# Nanobody variants against a DUF5659 domain-containing protein

Target, a DUF5659 domain-containing protein from Bacteria candidate phyla: MTITMKQQELNTDYYLTSDLAIATALSLWQPIEEINKSNPRKAVFVFKKNKQLNELVEAYFRNELTVSPQTYFNQLRTIKSRLYSEDQT

Starting nanobody, numbered sequentially along the chain: QVQLQESGGGLVQSGGSLRLSCAASRNIDSNYLMGWYRQAPGNQRELVASILGARLIKYVDSVKGRFTISRDIAENTVYLQMNSLNPEDTAVYYCKGTNNLDGREDEYWGKGTQVTVSS

Predicted starting complex, target first:
């Protein structure tokens, strides 16, 4: 029976977010597996789910995740440049 | 609401090939994690292969090198090419789609298609 596995199986592989702020924060610890730009007005960031990623997401939404301001800003600039350039590769 | 319909199952001899198709009734964009699952009698349903978008692909070890998952997003269809089939692959194969983007909880299952591999 799949019921006891459904919630875990449903989301066990990936965490998807269109929120640039949380995606930037998460990317300081975990790689972005893919940036899906199939909708040009709404990029989607894909992360592989694991225990650490889940804890980071929880901390972010509890307003308990802390980062270095310079590190965060530099990563944000890098990601934004990737999103708007299409030529970052 | 999305409906998933599998096709392409049937009876095949050991060593043979089948191609399963899963057609969606509405657009399923690249944010859907699409997967094939199988369930033999008396067993739990197990993941066989999954694909997020067009490129993030995962296989269970027992099918690596023999099965290929692919997806045509424009046609709202997911495929499973099954080669070098053996009797242990006999099961009902289900198509599943999930989307958890930004807290969504979309989950859809097909009705399943029987695959029977004779020795």
């Amino acid at each position: 029976m799949t019921i006891t596995m459904k919630q875990q199986e449903l989301n066990t592989d990936y965490y998807l977010t269109s929120d640039l702020a949380i995606a930037t924060a998460l990317s300081l610890w975990q790689p972005i597996e893919e940036i899906n730009k199939s909708n040009p007005r709404k990029a989607v960031f894909v992360f592989k789910k694991n225990k650490q990623l889940n804890e980071l997401v929880e901390a972010y939404f509890r307003n308990e995740l802390t980062v270095s301001p310079q590190t965060y800003f530099n990563q944000l600039r890098t990601i934004k440049s990737r999103l708007y350039s299409e030529d970052q590769t | 609401q999305v409906q998933l319909q599998e096709s392409g199952g049937g009876l095949v001899q050991s060593g043979g090939s089948l191609r399963l198709s899963c057609a969606a009734s509405r657009n399923i964009d690249s944010n859907y994690l699409m997967g094939w699952y199988r369930q033999a009698p008396g067993n739990q349903r197990e993941l066989v292969a999954s694909i997020l978008g067009a490129r993030l692909i995962k296989y269970v070890d027992s099918v690596k090198g023999r099965f290929t998952i692919s997806r045509d997003i424009a046609e709202n269809t997911v495929y499973l090419q099954m080669n070098s089939l053996n009797p242990e692959d006999t099961a009902v194969y289900y198509c599943k789609g999930t989307n958890n983007l930004d807290g969504r909880e979309d989950e859809y299952w097909g009705k399943g298609t029987q695959v029977t591999v004779s020795s």

All structures and outcomes here are computed predictions, not experimental measurements.

## Round 1

The nanobody's Leu33 (CDR1) was changed to Asn, Ala54 (CDR2) to Lys and Asn100 (CDR3) to Asp. Leu33 had rested against target Tyr14, Asn100 had hydrogen-bonded to the backbone of that tyrosine, and Ala54 had no stable contact.

Predicted affinity fell relative to the starting design, which remained the parent sequence. Asn33 and Asp100 both contacted target Asn11 instead, and Lys54 found no partner. Giving up both Tyr14 contacts may have been the cost.

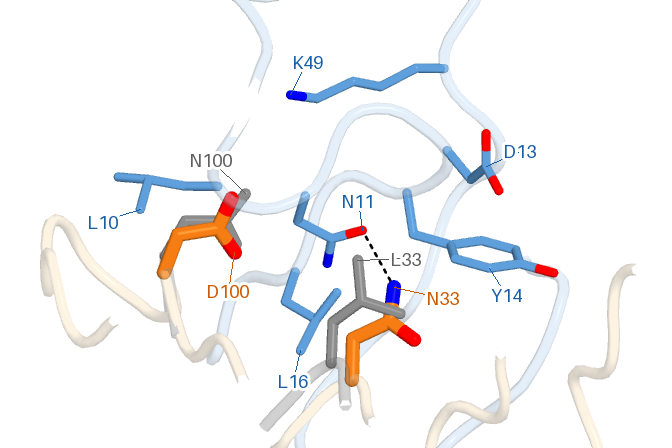
Asn100 to Asp and Leu33 to Asn near target Asn11 and Tyr14, with old side chains gray, new ones orange and target residues blue. Each close-up shows one of several predicted models, with close polar atoms joined by dashes; the text counts only contacts that most of the models share.

## Round 2

The swaps were Ser30 to Asn (CDR1), Ser50 to Met (CDR2) and Asp106 to Ser (CDR3). Ser30 had hydrogen-bonded to target Asn36 and Ser38, Ser50 had grazed target Asp13, and Asp106 had no lasting contact.

Modelled affinity was lower, and the parent sequence was kept. Asn30 lost the bond to Ser38, and Met50 met target Tyr14. The nanobody shifted, and its Lys58 lost a salt bridge to target Asp13 while approaching target Lys48, a probable source of repulsion.

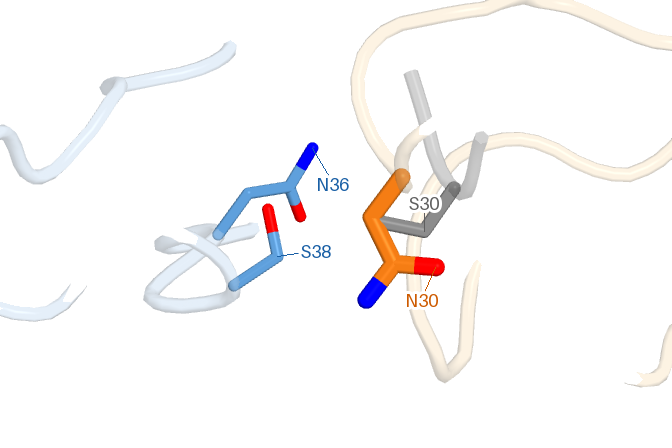
Ser30 to Asn beside target Asn36 and Ser38.

## Round 3

Ser30 to Asn was combined with Thr98 to Asp and Asp102 to Glu in CDR3. Thr98 had only brushed target Leu10, whereas Asp102 had paired backbone to backbone with target Leu16 and hydrogen-bonded to Thr17 and Ser18.

Predicted binding moved sharply downward, with no reliable placement on the target. Glutamate's extra carbon may have disturbed the bonds at position 102, although that swap was not tested alone.

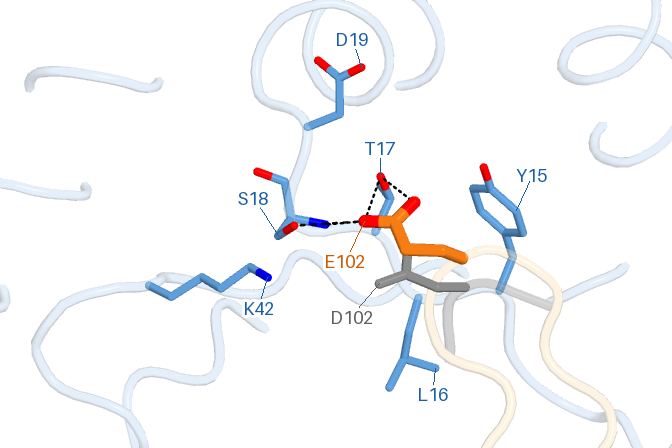
Asp102 to Glu near target Leu16, Thr17 and Ser18.

## Round 4

Ser30 to Thr accompanied Arg55 to Thr and Leu56 to Phe in CDR2. Arg55 had skimmed target Glu34, and Leu56 had packed against target Tyr14, Glu34 and Val46.

Against the parent sequence, the computed result was much worse. Phe56 kept those neighbours and added Glu33, while Thr55 stayed marginal. However, the nanobody moved: positions 30 and 31 lost their hydrogen bonds, and its Leu52 left target Tyr14 and Val46. The larger ring may have displaced the loop.

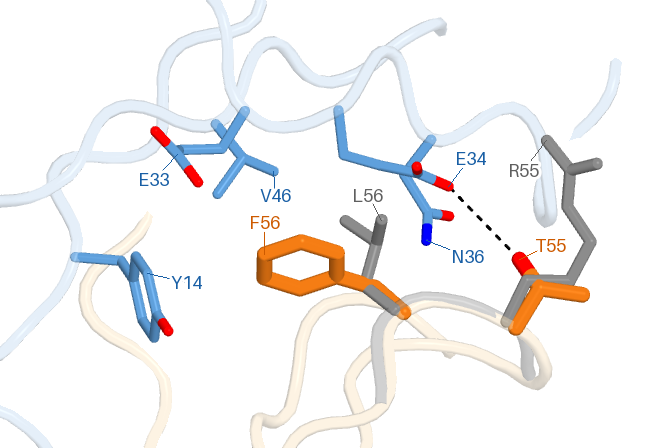
Leu56 to Phe and Arg55 to Thr near target Tyr14, Glu34 and Val46, with the old binder laid onto the new pose.

## Round 5

Asn31 (CDR1) was changed to Gly, Leu56 to Arg and Leu101 (CDR3) to Phe. Asn31 had bonded to target Asn36 and lain against Leu16 and Val44. Leu101 had covered those same two nonpolar residues and Thr17.

These swaps greatly reduced predicted binding, leaving no trustworthy complex. Removing one side chain, charging another and enlarging a third probably spoiled the hydrophobic fit.

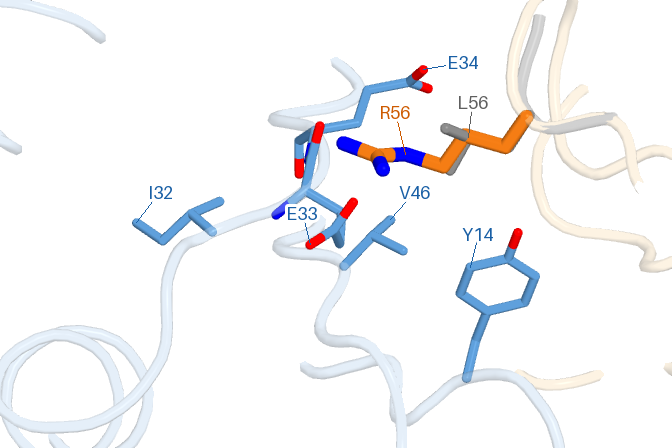
Leu56 to Arg near target Tyr14, Glu34 and Val46, laid onto the earlier pose.

## Round 6

The swaps were Arg55 to Tyr, Leu56 to Asn and Thr98 to Ser. Of the old residues, only Leu56, against target Tyr14, Glu34 and Val46, had made substantial contact.

Expected affinity fell steeply, and the binding mode was uncertain. A polar asparagine would plausibly cover Tyr14 and Val46 less well than leucine.

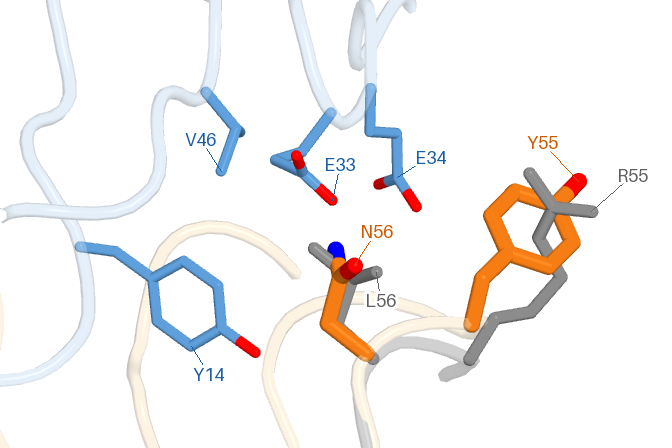
Leu56 to Asn and Arg55 to Tyr near target Tyr14 and Glu34, laid onto the earlier pose.

## Round 7

Leu33 to Phe and Thr98 to Tyr were paired with Asn100 to Asp. Positions 33 and 100 had engaged target Tyr14, and Thr98 had lain at the edge of target Leu10.

Predicted affinity was far lower, and no dependable pose emerged. Two added aromatic rings may have crowded this part of the interface.

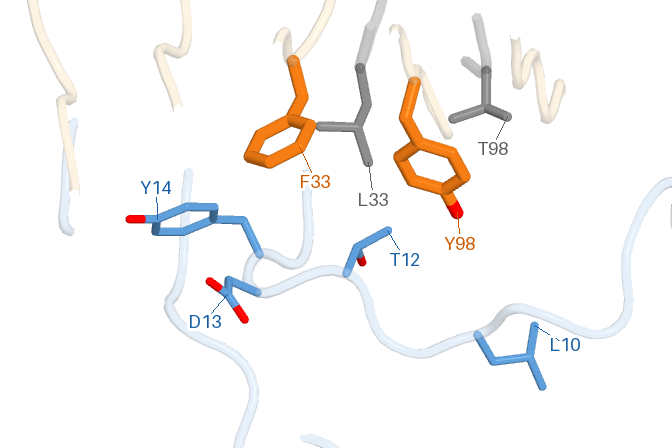
Leu33 to Phe and Thr98 to Tyr near target Leu10 and Tyr14.

## Round 8

This round made Ser30 to Asn, Asn31 to Ala and Leu101 to Phe. Both CDR1 residues had bonded to target Asn36, and Asn31 and Leu101 had shared target Leu16 and Val44.

Modelled binding dropped far below that of the parent sequence, without a credible complex. Alanine offers no side-chain hydrogen bond, and phenylalanine may have fitted leucine's space poorly.

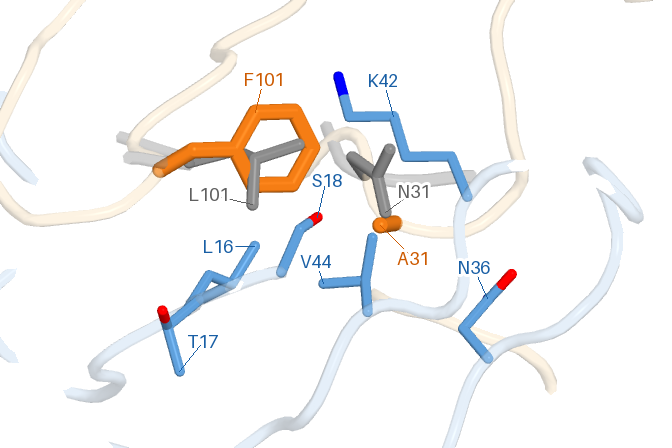
Leu101 to Phe and Asn31 to Ala near target Leu16, Asn36 and Val44.

## Round 9

Asn100 to Ser, Leu101 to Ile and Asp102 to Arg altered the CDR3 stretch that had run along target Tyr14 and Leu16 to Ser18.

The predicted outcome was much worse, and the nanobody could not be placed reliably. A long, positive arginine probably could not replace aspartate as an acceptor for the target's Thr17 and Ser18 hydroxyls.

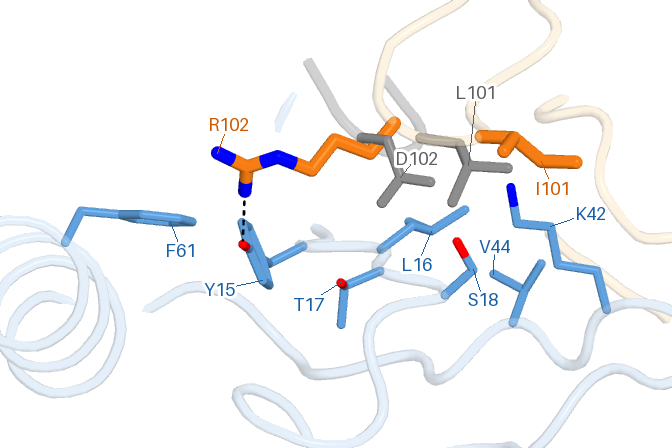
Asp102 to Arg and Leu101 to Ile near target Leu16, Thr17 and Ser18.

## Round 10

Lys58 (CDR2) was changed to Arg, Asn100 to Val and Leu101 to Gln. These had supplied, respectively, the salt bridge to target Asp13, the bond to the Tyr14 backbone and packing around Leu16.

The swaps severely reduced computed binding, and no convincing pose remained. Arginine preserved the charge, so the likelier causes were lost polarity at 100 and added polarity at 101.

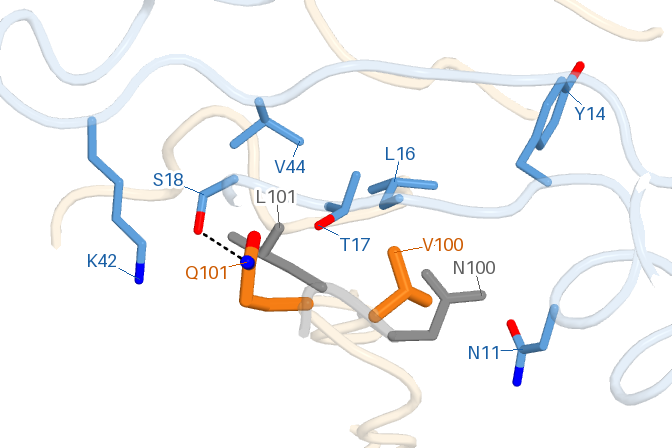
Leu101 to Gln and Asn100 to Val near target Tyr14, Leu16 and Val44.

## Round 11

The swaps were Asn100 to Thr, Asp102 to Thr and Asp106 to Lys. The first two residues had bonded to the target strand carrying Tyr14 and Leu16, while Asp106 had no partner.

Predicted affinity fell sharply, with no well-defined complex. The branched threonines may have failed to reproduce the hydrogen-bond geometry.

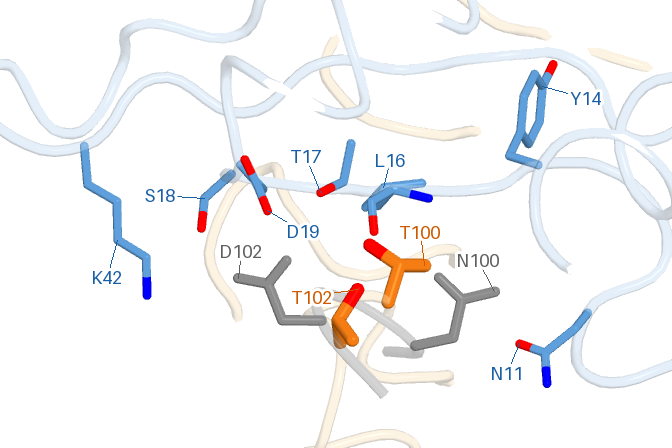
Asp102 to Thr and Asn100 to Thr near target Tyr14, Thr17 and Ser18, laid onto the earlier pose.

## Round 12

Thr98 was changed to Ser, Asn99 to Arg and Asn100 to Asp. Thr98 had grazed target Leu10, Asn99 had no stable contact, and Asn100 had bonded to the target's Tyr14 backbone.

Predicted affinity was higher, and this variant became the parent sequence. Ser98 hydrogen-bonded to target Thr12, and Arg99 brushed Thr12 and Leu16. Asp100 paired with the Leu16 backbone and formed a salt bridge to target Lys49, as did the nanobody's Glu105.

These bonds apparently outweighed lost contacts, including Leu101 with target Val44. Asp100 had also appeared in the unsuccessful rounds 1 and 7, so any benefit probably depended on its neighbours.

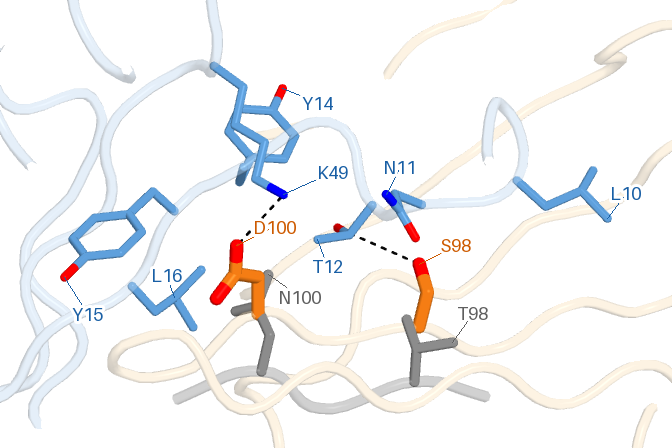
Asn100 to Asp and Thr98 to Ser near target Thr12, Leu16 and Lys49.

## Round 13

On the new parent sequence, Leu33 was changed to Asn, Arg55 to Gly and Glu105 to Lys. Leu33 had touched target Asp13 and Tyr14, Arg55 had skimmed Glu34, and Glu105 had paired with Lys49.

Modelled binding moved far downward, with no reliable pose. Reversing the charge at 105 probably turned attraction to Lys49 into repulsion.

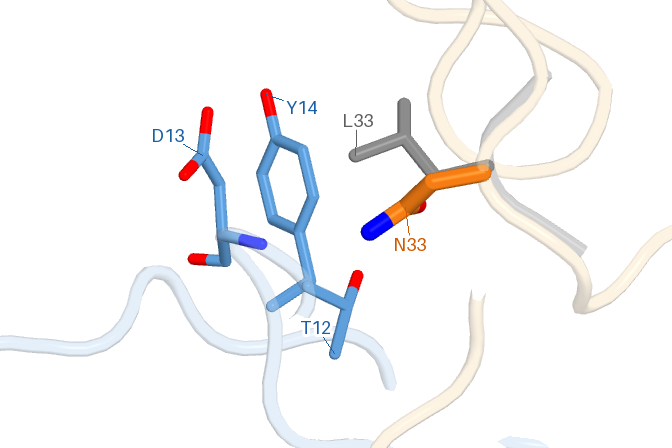
Leu33 to Asn near target Asp13 and Tyr14, laid onto the earlier pose.

## Round 14

The swaps were Ile28 to Leu (CDR1), Leu33 to Asn and Ala54 to Lys. Ile28 had no steady partner, Leu33 had lain against target Asp13 and Tyr14, and Ala54 had grazed Glu34.

The prediction was better, and all three swaps were carried into the parent sequence. Asn33 stayed on Tyr14, while Leu28 and Lys54 added no firm contact. The nanobody's Asp100 and Glu105 gained contacts with target Thr12, but the swapped residues' own contacts did not explain the improvement. Asn33 and Lys54 had both featured in round 1, again suggesting that context mattered.

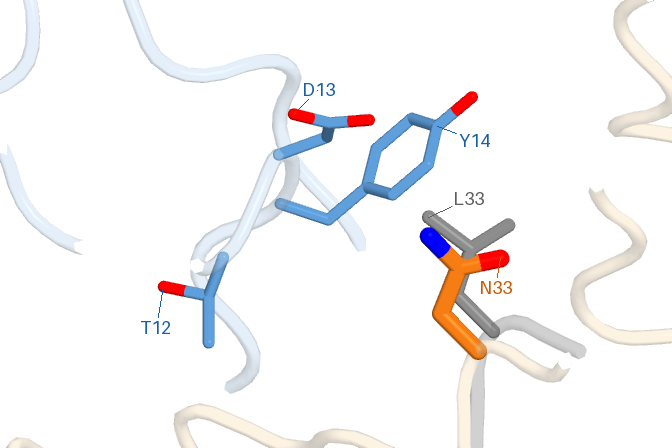
Leu33 to Asn near target Thr12, Asp13 and Tyr14.

## Round 15

Asn33 was changed to Met, Lys58 to Leu and Glu105 to Met. Asn33 had touched target Tyr14, Lys58 had paired with Asp13, and Glu105 had bonded to Thr12 and Lys49.

These swaps reduced predicted binding and were dropped. In a shifted pose, Met33 lay against Asp13 and Tyr14, Leu58 met Thr12, and Met105 only brushed Lys49. Nonpolar packing apparently did not make up for two lost salt bridges.

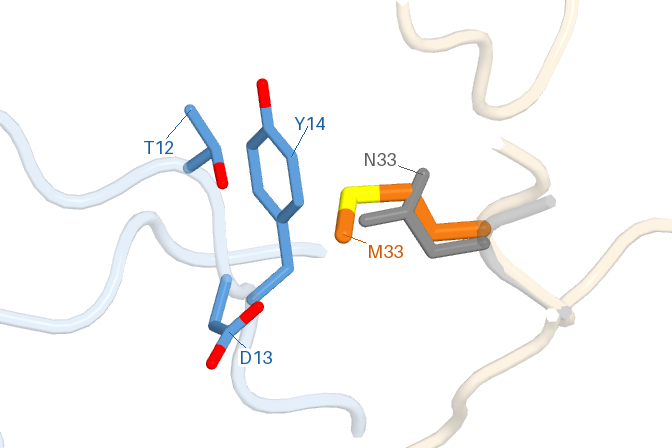
Asn33 to Met near target Asp13 and Tyr14.

## Round 16

The swaps were Asn31 to Ser, Leu101 to Ile and Glu105 to Thr. Asn31 had engaged target Leu16, Asn36 and Val44, Leu101 had covered Leu16 and Thr17, and Glu105 had held Thr12 and Lys49.

Expected affinity fell relative to the parent sequence. Ile101 additionally reached Val44, but Ser31 made only glancing contacts, Thr105 made no stable ones, and the nanobody shifted. The shorter side chains at 31 and 105 probably could not reach their partners.

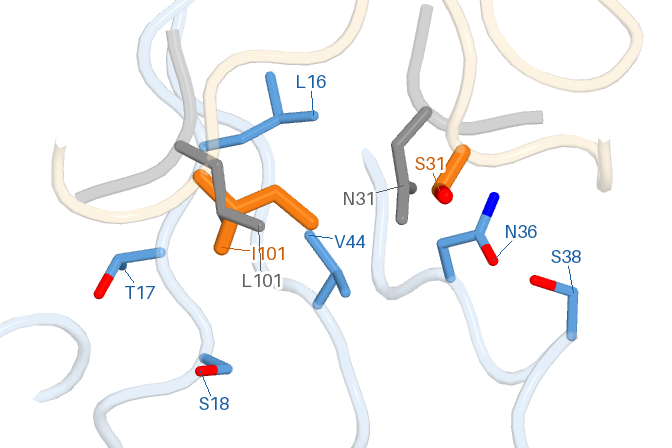
Leu101 to Ile and Asn31 to Ser near target Leu16, Asn36 and Val44.

## Round 17

Ser30 to Asn was combined with Arg99 to Asn and Asp100 to Asn. Ser30 had bonded to target Asn36 and Ser38, Arg99 had brushed Thr12 and Leu16, and Asp100 had held Lys49 and the Leu16 backbone.

Predicted affinity was much lower, and the swaps were not kept. The pose changed, with Asn30 still bonded to Asn36, Asn99 marginal, and Asn100 bonded to the backbone of target Asn11 and Tyr14. Losing the Lys49 salt bridge and Leu16 pairing probably contributed.

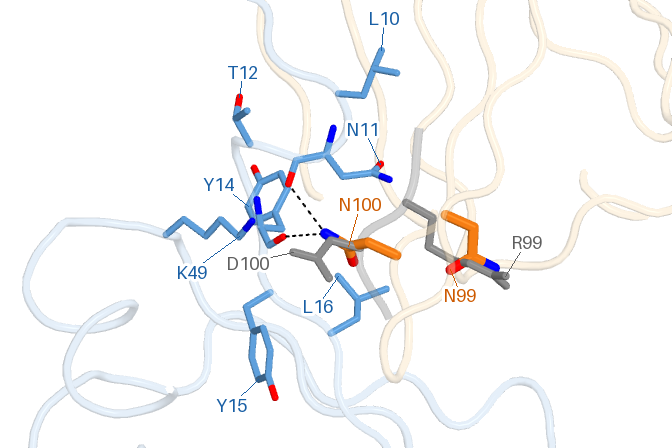
Asp100 to Asn and Arg99 to Asn near target Asn11, Tyr14, Leu16 and Lys49.

## Final design and target preferences

The best design came from round 14 and was predicted to bind far better than the start, with a confidently modelled interface. It carried Leu28, Asn33, Lys54, Ser98, Arg99 and Asp100.

Final sequence: QVQLQESGGGLVQSGGSLRLSCAASRNLDSNYNMGWYRQAPGNQRELVASILGKRLIKYVDSVKGRFTISRDIAENTVYLQMNSLNPEDTAVYYCKGSRDLDGREDEYWGKGTQVTVSS

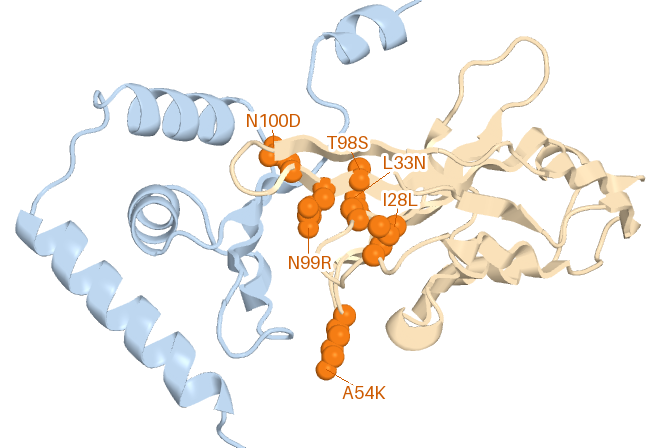
The final complex, with the target pale blue, the binder pale orange and side chains that differ from the start as orange spheres.

The predictions favored a CDR3 that paired with the target's Leu16 backbone through Asp100 and Asp102, with Leu101 packed against Leu16 and Thr17. They favored acidic side chains at 100 and 105 for target Lys49, a short acid at 102 for Thr17, and a positive one at 58 for Asp13.

Elsewhere, they favored leucines at nanobody positions 52 and 56 against target Tyr14, which Asn33 also touched, and the small polar Ser30 and Asn31 for hydrogen bonds to target Asn36 and, from Ser30, Ser38.

Every variant that replaced Ser30, Asn31, Leu56, Lys58, Leu101, Asp102 or Glu105 fared worse, although no swap was tested alone. The predictions therefore argued against removing the charge pairs, adding aromatic bulk at the interface, or making the packed leucines polar.